Biochemist: Our starting design is a 64-residue minibinder against an AdoMet activation domain-containing protein from a Bacillota bacterium.

The target sequence is: MNIVILEQIVFDTPLEMFTERLRIQNKPALIEEFAELLAEAKAIARPKVMFQVADIIESGEDYVVIAGQTFYSRKLTETLAKLKRVFPAIATCGRELAEWANGKDGVLASFYAQVLCEAAMGCAQDYFARYVAQHYQAKEITYFLPGTYDWPLDEQAKLFALLKDASVIGVELTPSGTMRPMKTVSAIYYEK

The binder starts as: FSEELLELLYAALLFFNSGPPTMSDDDYDRFQDLLEEADDTNDDELLEELVEMLEEAGVVPPFQ

Co-folded model of the target and the binder:
């Protein structure tokens, strides 16, 4: 199975979604500031996904073998064991937007820039779901995060190993288990 | 701003954006006013107050 890279992802979230979530509809100066940042972000953002279509090779009571990696978690195993395939994936706002956001001065501009990074990561995840539905005739997908339930966070490195080289999409897994850029999600996606 | 405090504000905002608010509307309005004031003044004490508000709302920093 080959690694698939998705780079043709548009960040085009409308201003109104942000002003409603931030509750700034009655604060024109803040709307104007956010709108300027949104326009910059739309020009800069390069959201990305990398993923693999991976077979479930075998499972026991508390482990599941996905392609070349063995994961130890009863909850993960219960969730995945009856499936034939899963989609290990990393989705990111992209290094480009993250570097832009980290260069902002001031609490409010930095805060708004990070809201934009989260939204760009969301666009990557949404694009990924549509891509998989179209190209693999997948049912609705959801995901299981390393470090949730009884799935240890230290197994995140195995997930990265399935995808070989996350630096191709500008993502780094640190020794402490954090990801850079911060607005990155690594998960095993699966059909409901 | 310190990297830790900025990351804490991040995690809390993502929590608010990802689900129902755990903070009352009045408390969120106050949080927003303090965020604007911290931006205007660059006052680290206001940043600490923002962190305290998030902790009182039950927000736990990620990976601490």

How does it sit?

Structural biologist: All the structures and outcomes here are computed, and none is confirmed by measurement. In the binder's first helix, Leu13 rests on target Phe111 and Val115, and Phe16 makes a backbone hydrogen bond to target Arg21. In its second helix, Asp25 and Tyr28 meet target Arg23, while Asp33 and Glu36 form salt bridges with target Lys27. Binder Leu35 lies against target Val107 and Leu108, whose backbone hydrogen-bonds to binder Asp39.

Biochemist: What does Y10F/E36M do?

Structural biologist: Binder Tyr10 has no stable contact, while Glu36 touches target Leu30 as well as Lys27. The mutant ranks about the same, so the start remains the working design. Phe10 packs against target Phe111 and Gln114, and Met36 keeps Leu30 but loses the salt bridge. Gains and losses may cancel.

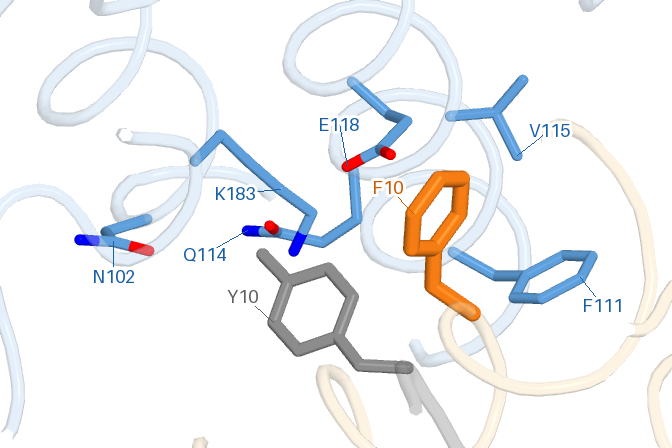
Y10F near target Phe111 and Gln114, with the old side chain gray, the new one orange and target residues blue. Only one of the repeated predictions is pictured each time, with dashes for its possible hydrogen bonds; the text follows the consensus of the predictions, so the two can differ.

Biochemist: And F1M/D26A/Y28V?

Structural biologist: Of these binder residues, only Tyr28 steadily touches the target, at Arg23. This ranks worse and yields no reliable pose. Reduced packing on Arg23 could matter, but the changes are not separated.

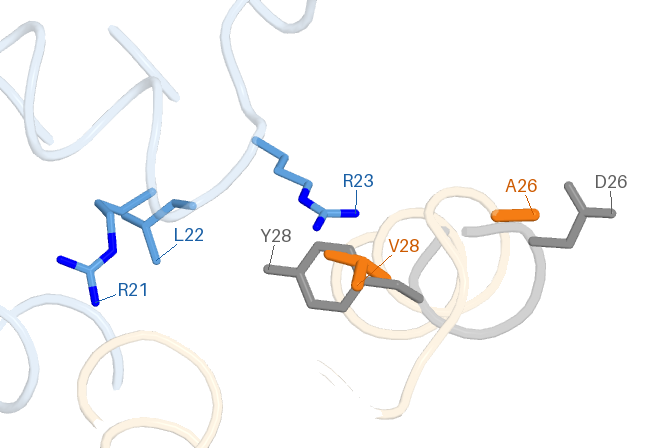
Y28V and D26A with target Arg21, Leu22 and Arg23.

Biochemist: What about E7D/L14A, in the first helix?

Structural biologist: Neither original residue holds a contact, and the ranking is essentially unchanged, so neither change is kept. Ala14 only grazes target Glu118 and Lys183, suggesting that these positions contribute little in this pose.

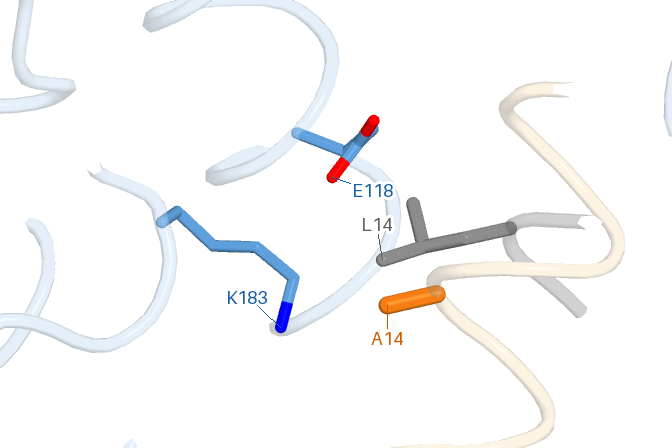
L14A with target Glu118 and Lys183.

Biochemist: How does F16L/Y28F fare?

Structural biologist: Binder Phe16 has the backbone bond to target Arg21, and Tyr28 leans on target Arg23. The pair is computed to be unfavorable. With the binder's placement uncertain, contacts cannot say why.

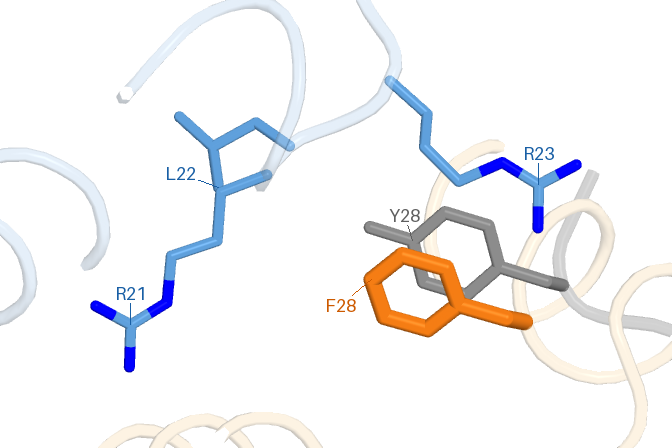
Y28F beside target Arg21, Leu22 and Arg23.

Biochemist: What happens with F16D/N17D/L35K?

Structural biologist: Next to Phe16, binder Asn17 brushes target Arg21 and Glu118, while binder Leu35 covers target Val107 and Leu108. The mutant ranks worse, without a dependable pose. Lysine on that hydrophobic patch is plausibly costly, though either aspartate could contribute.

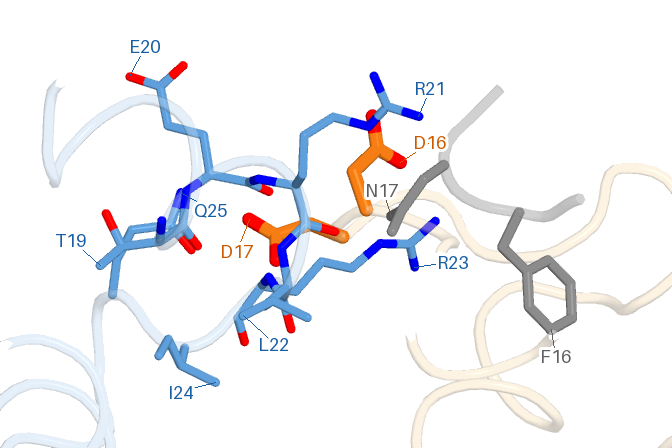
F16D and N17D, laid onto the earlier design's pose, near target Arg21 and Arg23.

Biochemist: And D25G by itself?

Structural biologist: Binder Asp25 forms a salt bridge with target Arg23. Glycine ranks worse, and the model cannot settle on a pose. It removes the charge and may also loosen the second helix.

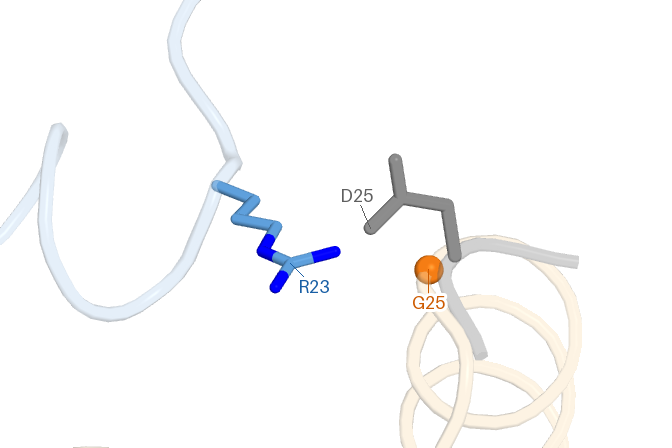
D25G, superimposed on the earlier design's pose, with target Arg23.

Biochemist: What about Y28F/A38K?

Structural biologist: Both sit in the binder's second helix, Tyr28 against target Arg23 and Ala38 just reaching target Val107. This ranks worse, with no clear placement. Both mutants containing Phe28 fall behind, so the tyrosine hydroxyl might matter, but neither isolates it.

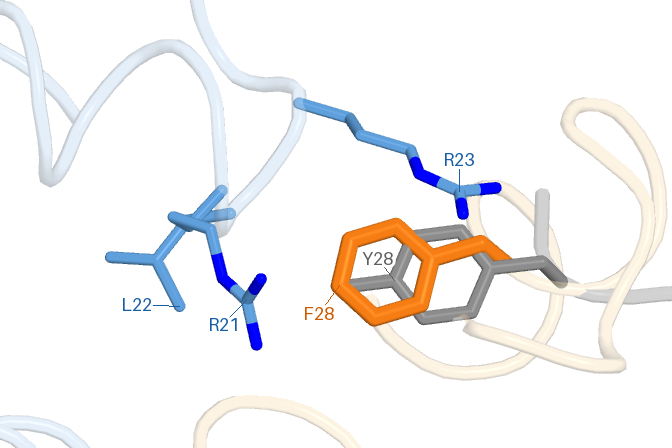
Y28F with target Arg21, Leu22 and Arg23.

Biochemist: How about L9F/P20E/L35M?

Structural biologist: Binder Leu9, in the first helix, skims target Phe111. Pro20 sits in a loop without a steady partner, and Leu35 lies on target Val107 and Leu108. The mutant ranks better and becomes the working design. Phe9 packs against target Val107 and Phe111, Met35 adds Phe111 to leucine's contacts, and binder Glu20 stays free. The pose shifts, bringing binder Phe1 to target Gly106, Leu6 to target Ser110, and Glu3 into a salt bridge with target Arg180. Fuller coverage of Phe111 is a likely reason, though no single change can take the credit.

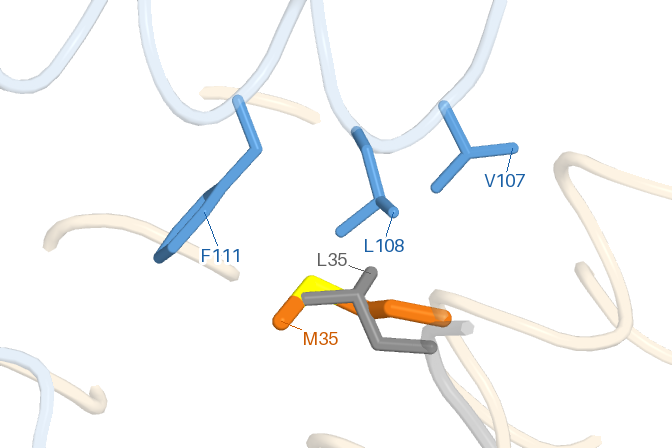
L35M with target Val107, Leu108 and Phe111.

Biochemist: From there, what does F1M/Q32F do?

Structural biologist: Binder Phe1 rests on target Gly106 and Val107, and Gln32, in the second helix, lightly touches target Leu22, Ile24 and Lys27. The mutant ranks far worse. No trustworthy pose emerges to show which change is responsible.

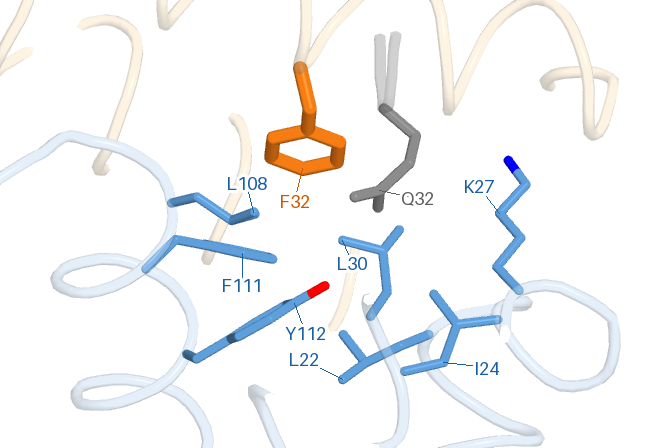
Q32F among target Leu22, Lys27, Leu108 and Phe111.

Biochemist: And Q32F alone?

Structural biologist: It replaces the same lightly engaged glutamine, and is computed to be strongly unfavorable, again without a clear pose. So Q32F is enough for a large drop in this background, perhaps because the ring lacks room.

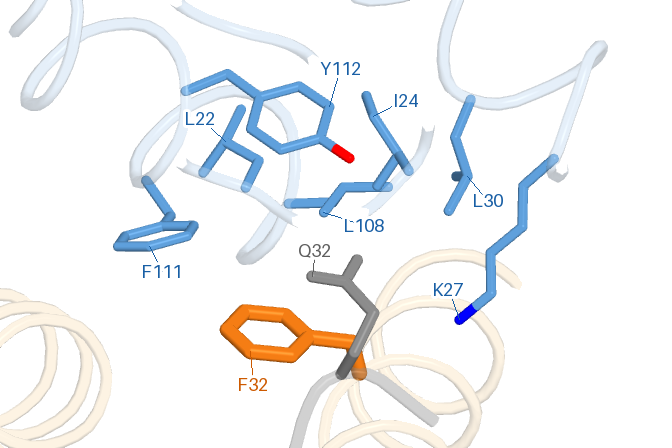
Q32F with target Leu22, Ile24, Lys27 and their neighbors.

Biochemist: What about L13F?

Structural biologist: Binder Leu13 now nestles among target Arg21, Leu22 and Phe111. Phenylalanine ranks worse and leaves the placement uncertain. The site may suit leucine's size and shape better than a rigid ring.

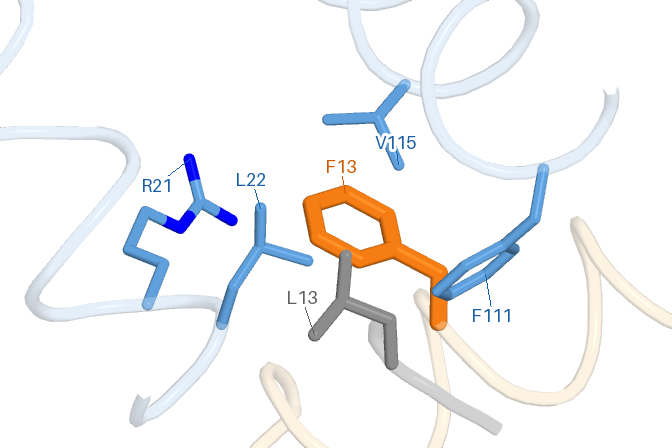
L13F amid target Arg21, Leu22, Phe111 and Val115.

Biochemist: What comes of Y28V/Q32F?

Structural biologist: Binder Tyr28 now packs against target Leu22 and Arg23 and hydrogen-bonds to the Leu22 backbone, while Gln32 still makes only glancing contacts. The pair ranks far better and is carried forward. Val28 and Phe32 both lie against target Arg23, although binder Phe16 leaves that residue and Met35 leaves target Val107. Since Q32F alone is so unfavorable, its effect depends on position 28. The two are a helical turn apart, so the smaller valine may make room for the ring.

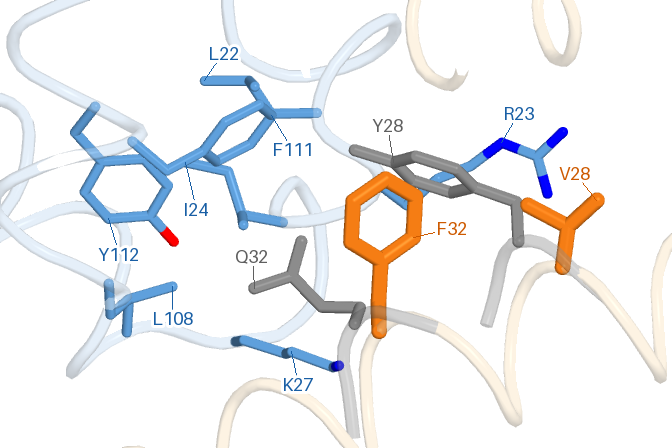
Q32F and Y28V with target Leu22, Arg23 and nearby residues.

Biochemist: How does L6N/E7F/D25E compare?

Structural biologist: Binder Leu6 touches target Ser110 and Gln114, Glu7 touches target Met182 and pairs with Lys183, and Asp25 pairs with target Arg23. The mutant ranks worse. In a shifted pose, Glu25 keeps its salt bridge, but Asn6 only grazes Met182 and Phe7 has no stable partner. That points, tentatively, to the first-helix changes.

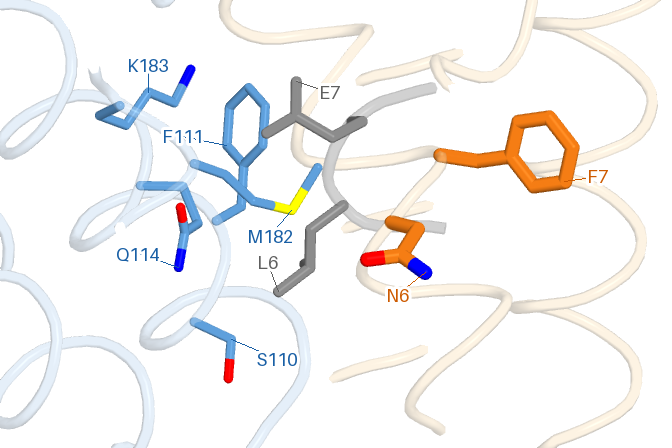
L6N and E7F with target Ser110, Gln114, Met182 and Lys183.

Biochemist: And D39Y?

Structural biologist: Binder Asp39 sits against target Val107 and Leu108 and hydrogen-bonds to their backbone. Tyrosine is computed to be highly unfavorable, with no reliable pose. The aspartate probably caps the start of that target helix, accepting bonds from exposed amides in a way a bulky ring cannot.

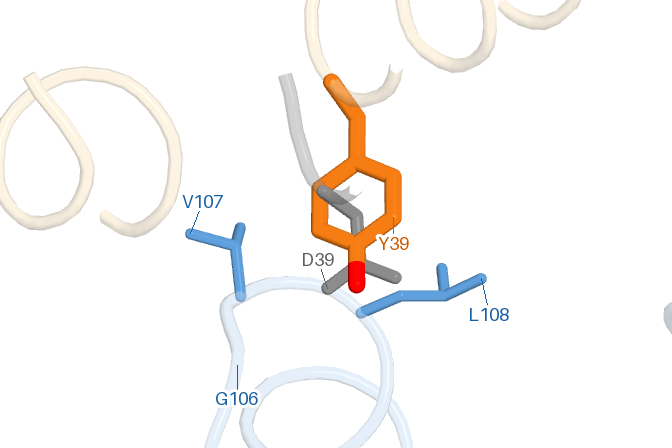
D39Y beside target Gly106, Val107 and Leu108.

Biochemist: What about D33Y?

Structural biologist: Binder Asp33 makes a salt bridge with target Lys27. This mutant ranks far worse and cannot be placed with confidence. Losing the charge pair is a likely cause, though the added bulk may also count.

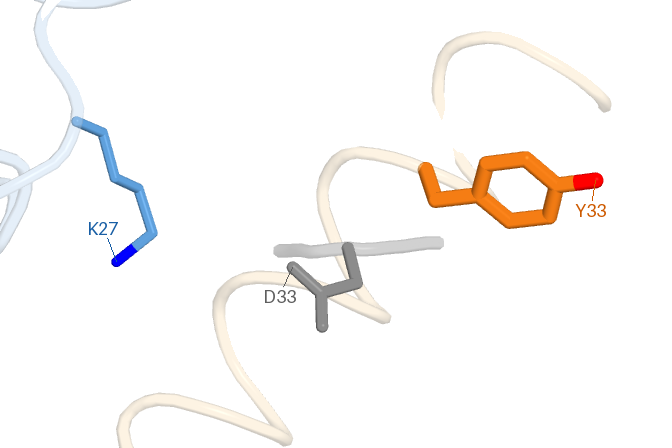
D33Y with target Lys27.

Biochemist: What does F1Y do?

Structural biologist: Phe1, at the binder's tip, lies on target Gly106 and Val107. The change is about neutral and is not kept. Tyrosine preserves that packing and adds a hydrogen bond to the Val107 backbone, which may merely replace one to water.

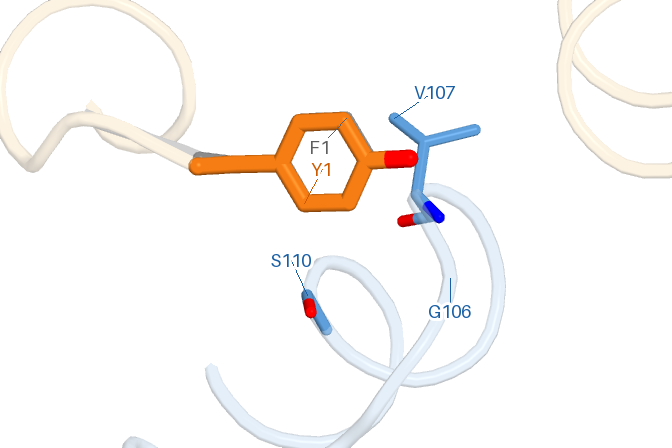
F1Y near target Gly106, Val107 and Ser110.

Biochemist: And N17E?

Structural biologist: Binder Asn17, in the first helix, touches target Arg21 and hydrogen-bonds to its backbone. Glutamate ranks far better and joins the working design. It keeps the packing and forms a salt bridge with Arg21, while binder Phe1 gains target Ser110 and Phe32 gains target Leu22. A negative charge with enough reach probably explains the gain. The shorter aspartate appears only alongside other changes, so its own effect is unknown.

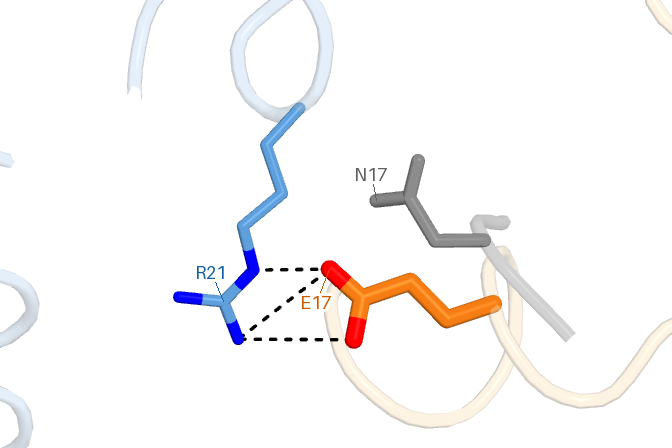
N17E with target Arg21.

Biochemist: How does L13F/F16W/A38S fare?

Structural biologist: Binder Leu13 contacts target Arg21, Leu22 and Phe111, Phe16 now has no steady partner, and Ala38 skims target Val107. The mutant ranks far worse. Phe13 adds target Val115, Trp16 brushes target Arg21 and Arg23, and Ser38 packs against Val107. However, binder Asp33 loses its bridge to target Lys27, and binder Asp39 and Leu47 lose their packing on Val107. The larger rings may nudge the second helix out of position, though the changes cannot be judged separately.

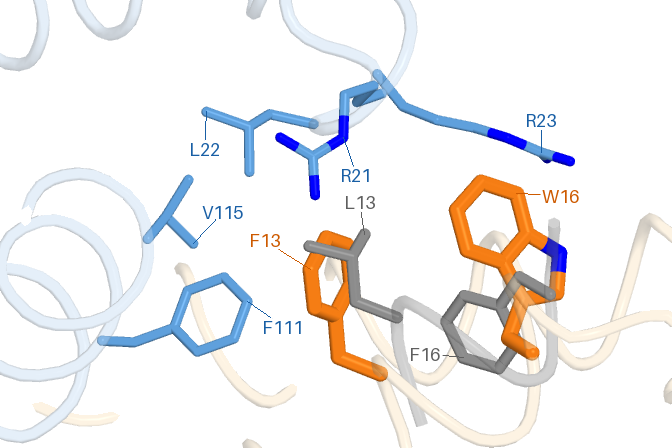
L13F and F16W with target Arg21, Leu22, Arg23, Phe111 and Val115.

Biochemist: Which design comes out best overall?

Structural biologist: The one carrying L9F/N17E/P20E/Y28V/Q32F/L35M. It ranks far better than the start, and its interface is predicted with confidence.

Its sequence is: FSEELLELFYAALLFFESGEPTMSDDDVDRFFDLMEEADDTNDDELLEELVEMLEEAGVVPPFQ

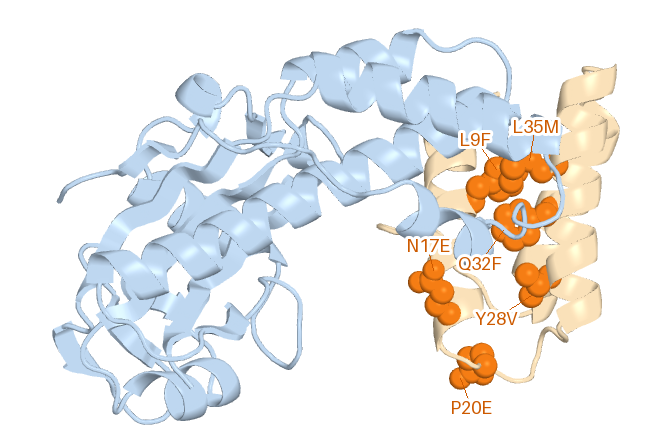
The whole final complex, with the target pale blue, the binder pale orange and side chains that differ from the start as orange spheres.

Biochemist: So what does this target want from a binder?

Structural biologist: The predictions favor a hydrophobic center with acidic residues around it. Binder Phe1, Leu6, Phe9, Leu13 and Met35 cover the target surface around Val107, Leu108 and Phe111. Around them, binder Glu3 pairs with target Arg180, Glu17 with target Arg21, Asp25 and Asp29 with target Arg23, and Asp33 and Glu36 with target Lys27. Binder Asp39 supplies a small acceptor for the target backbone at Val107 and Leu108. Binder Phe32 is favored against target Leu22 and Arg23 when the smaller Val28 accompanies it.

They disfavor Phe32 beside Tyr28, phenylalanine at binder position 13, glycine at 25, and tyrosine in place of Asp33 or Asp39. Extra contacts alone do not ensure a better ranking, especially when established salt bridges are lost along the way.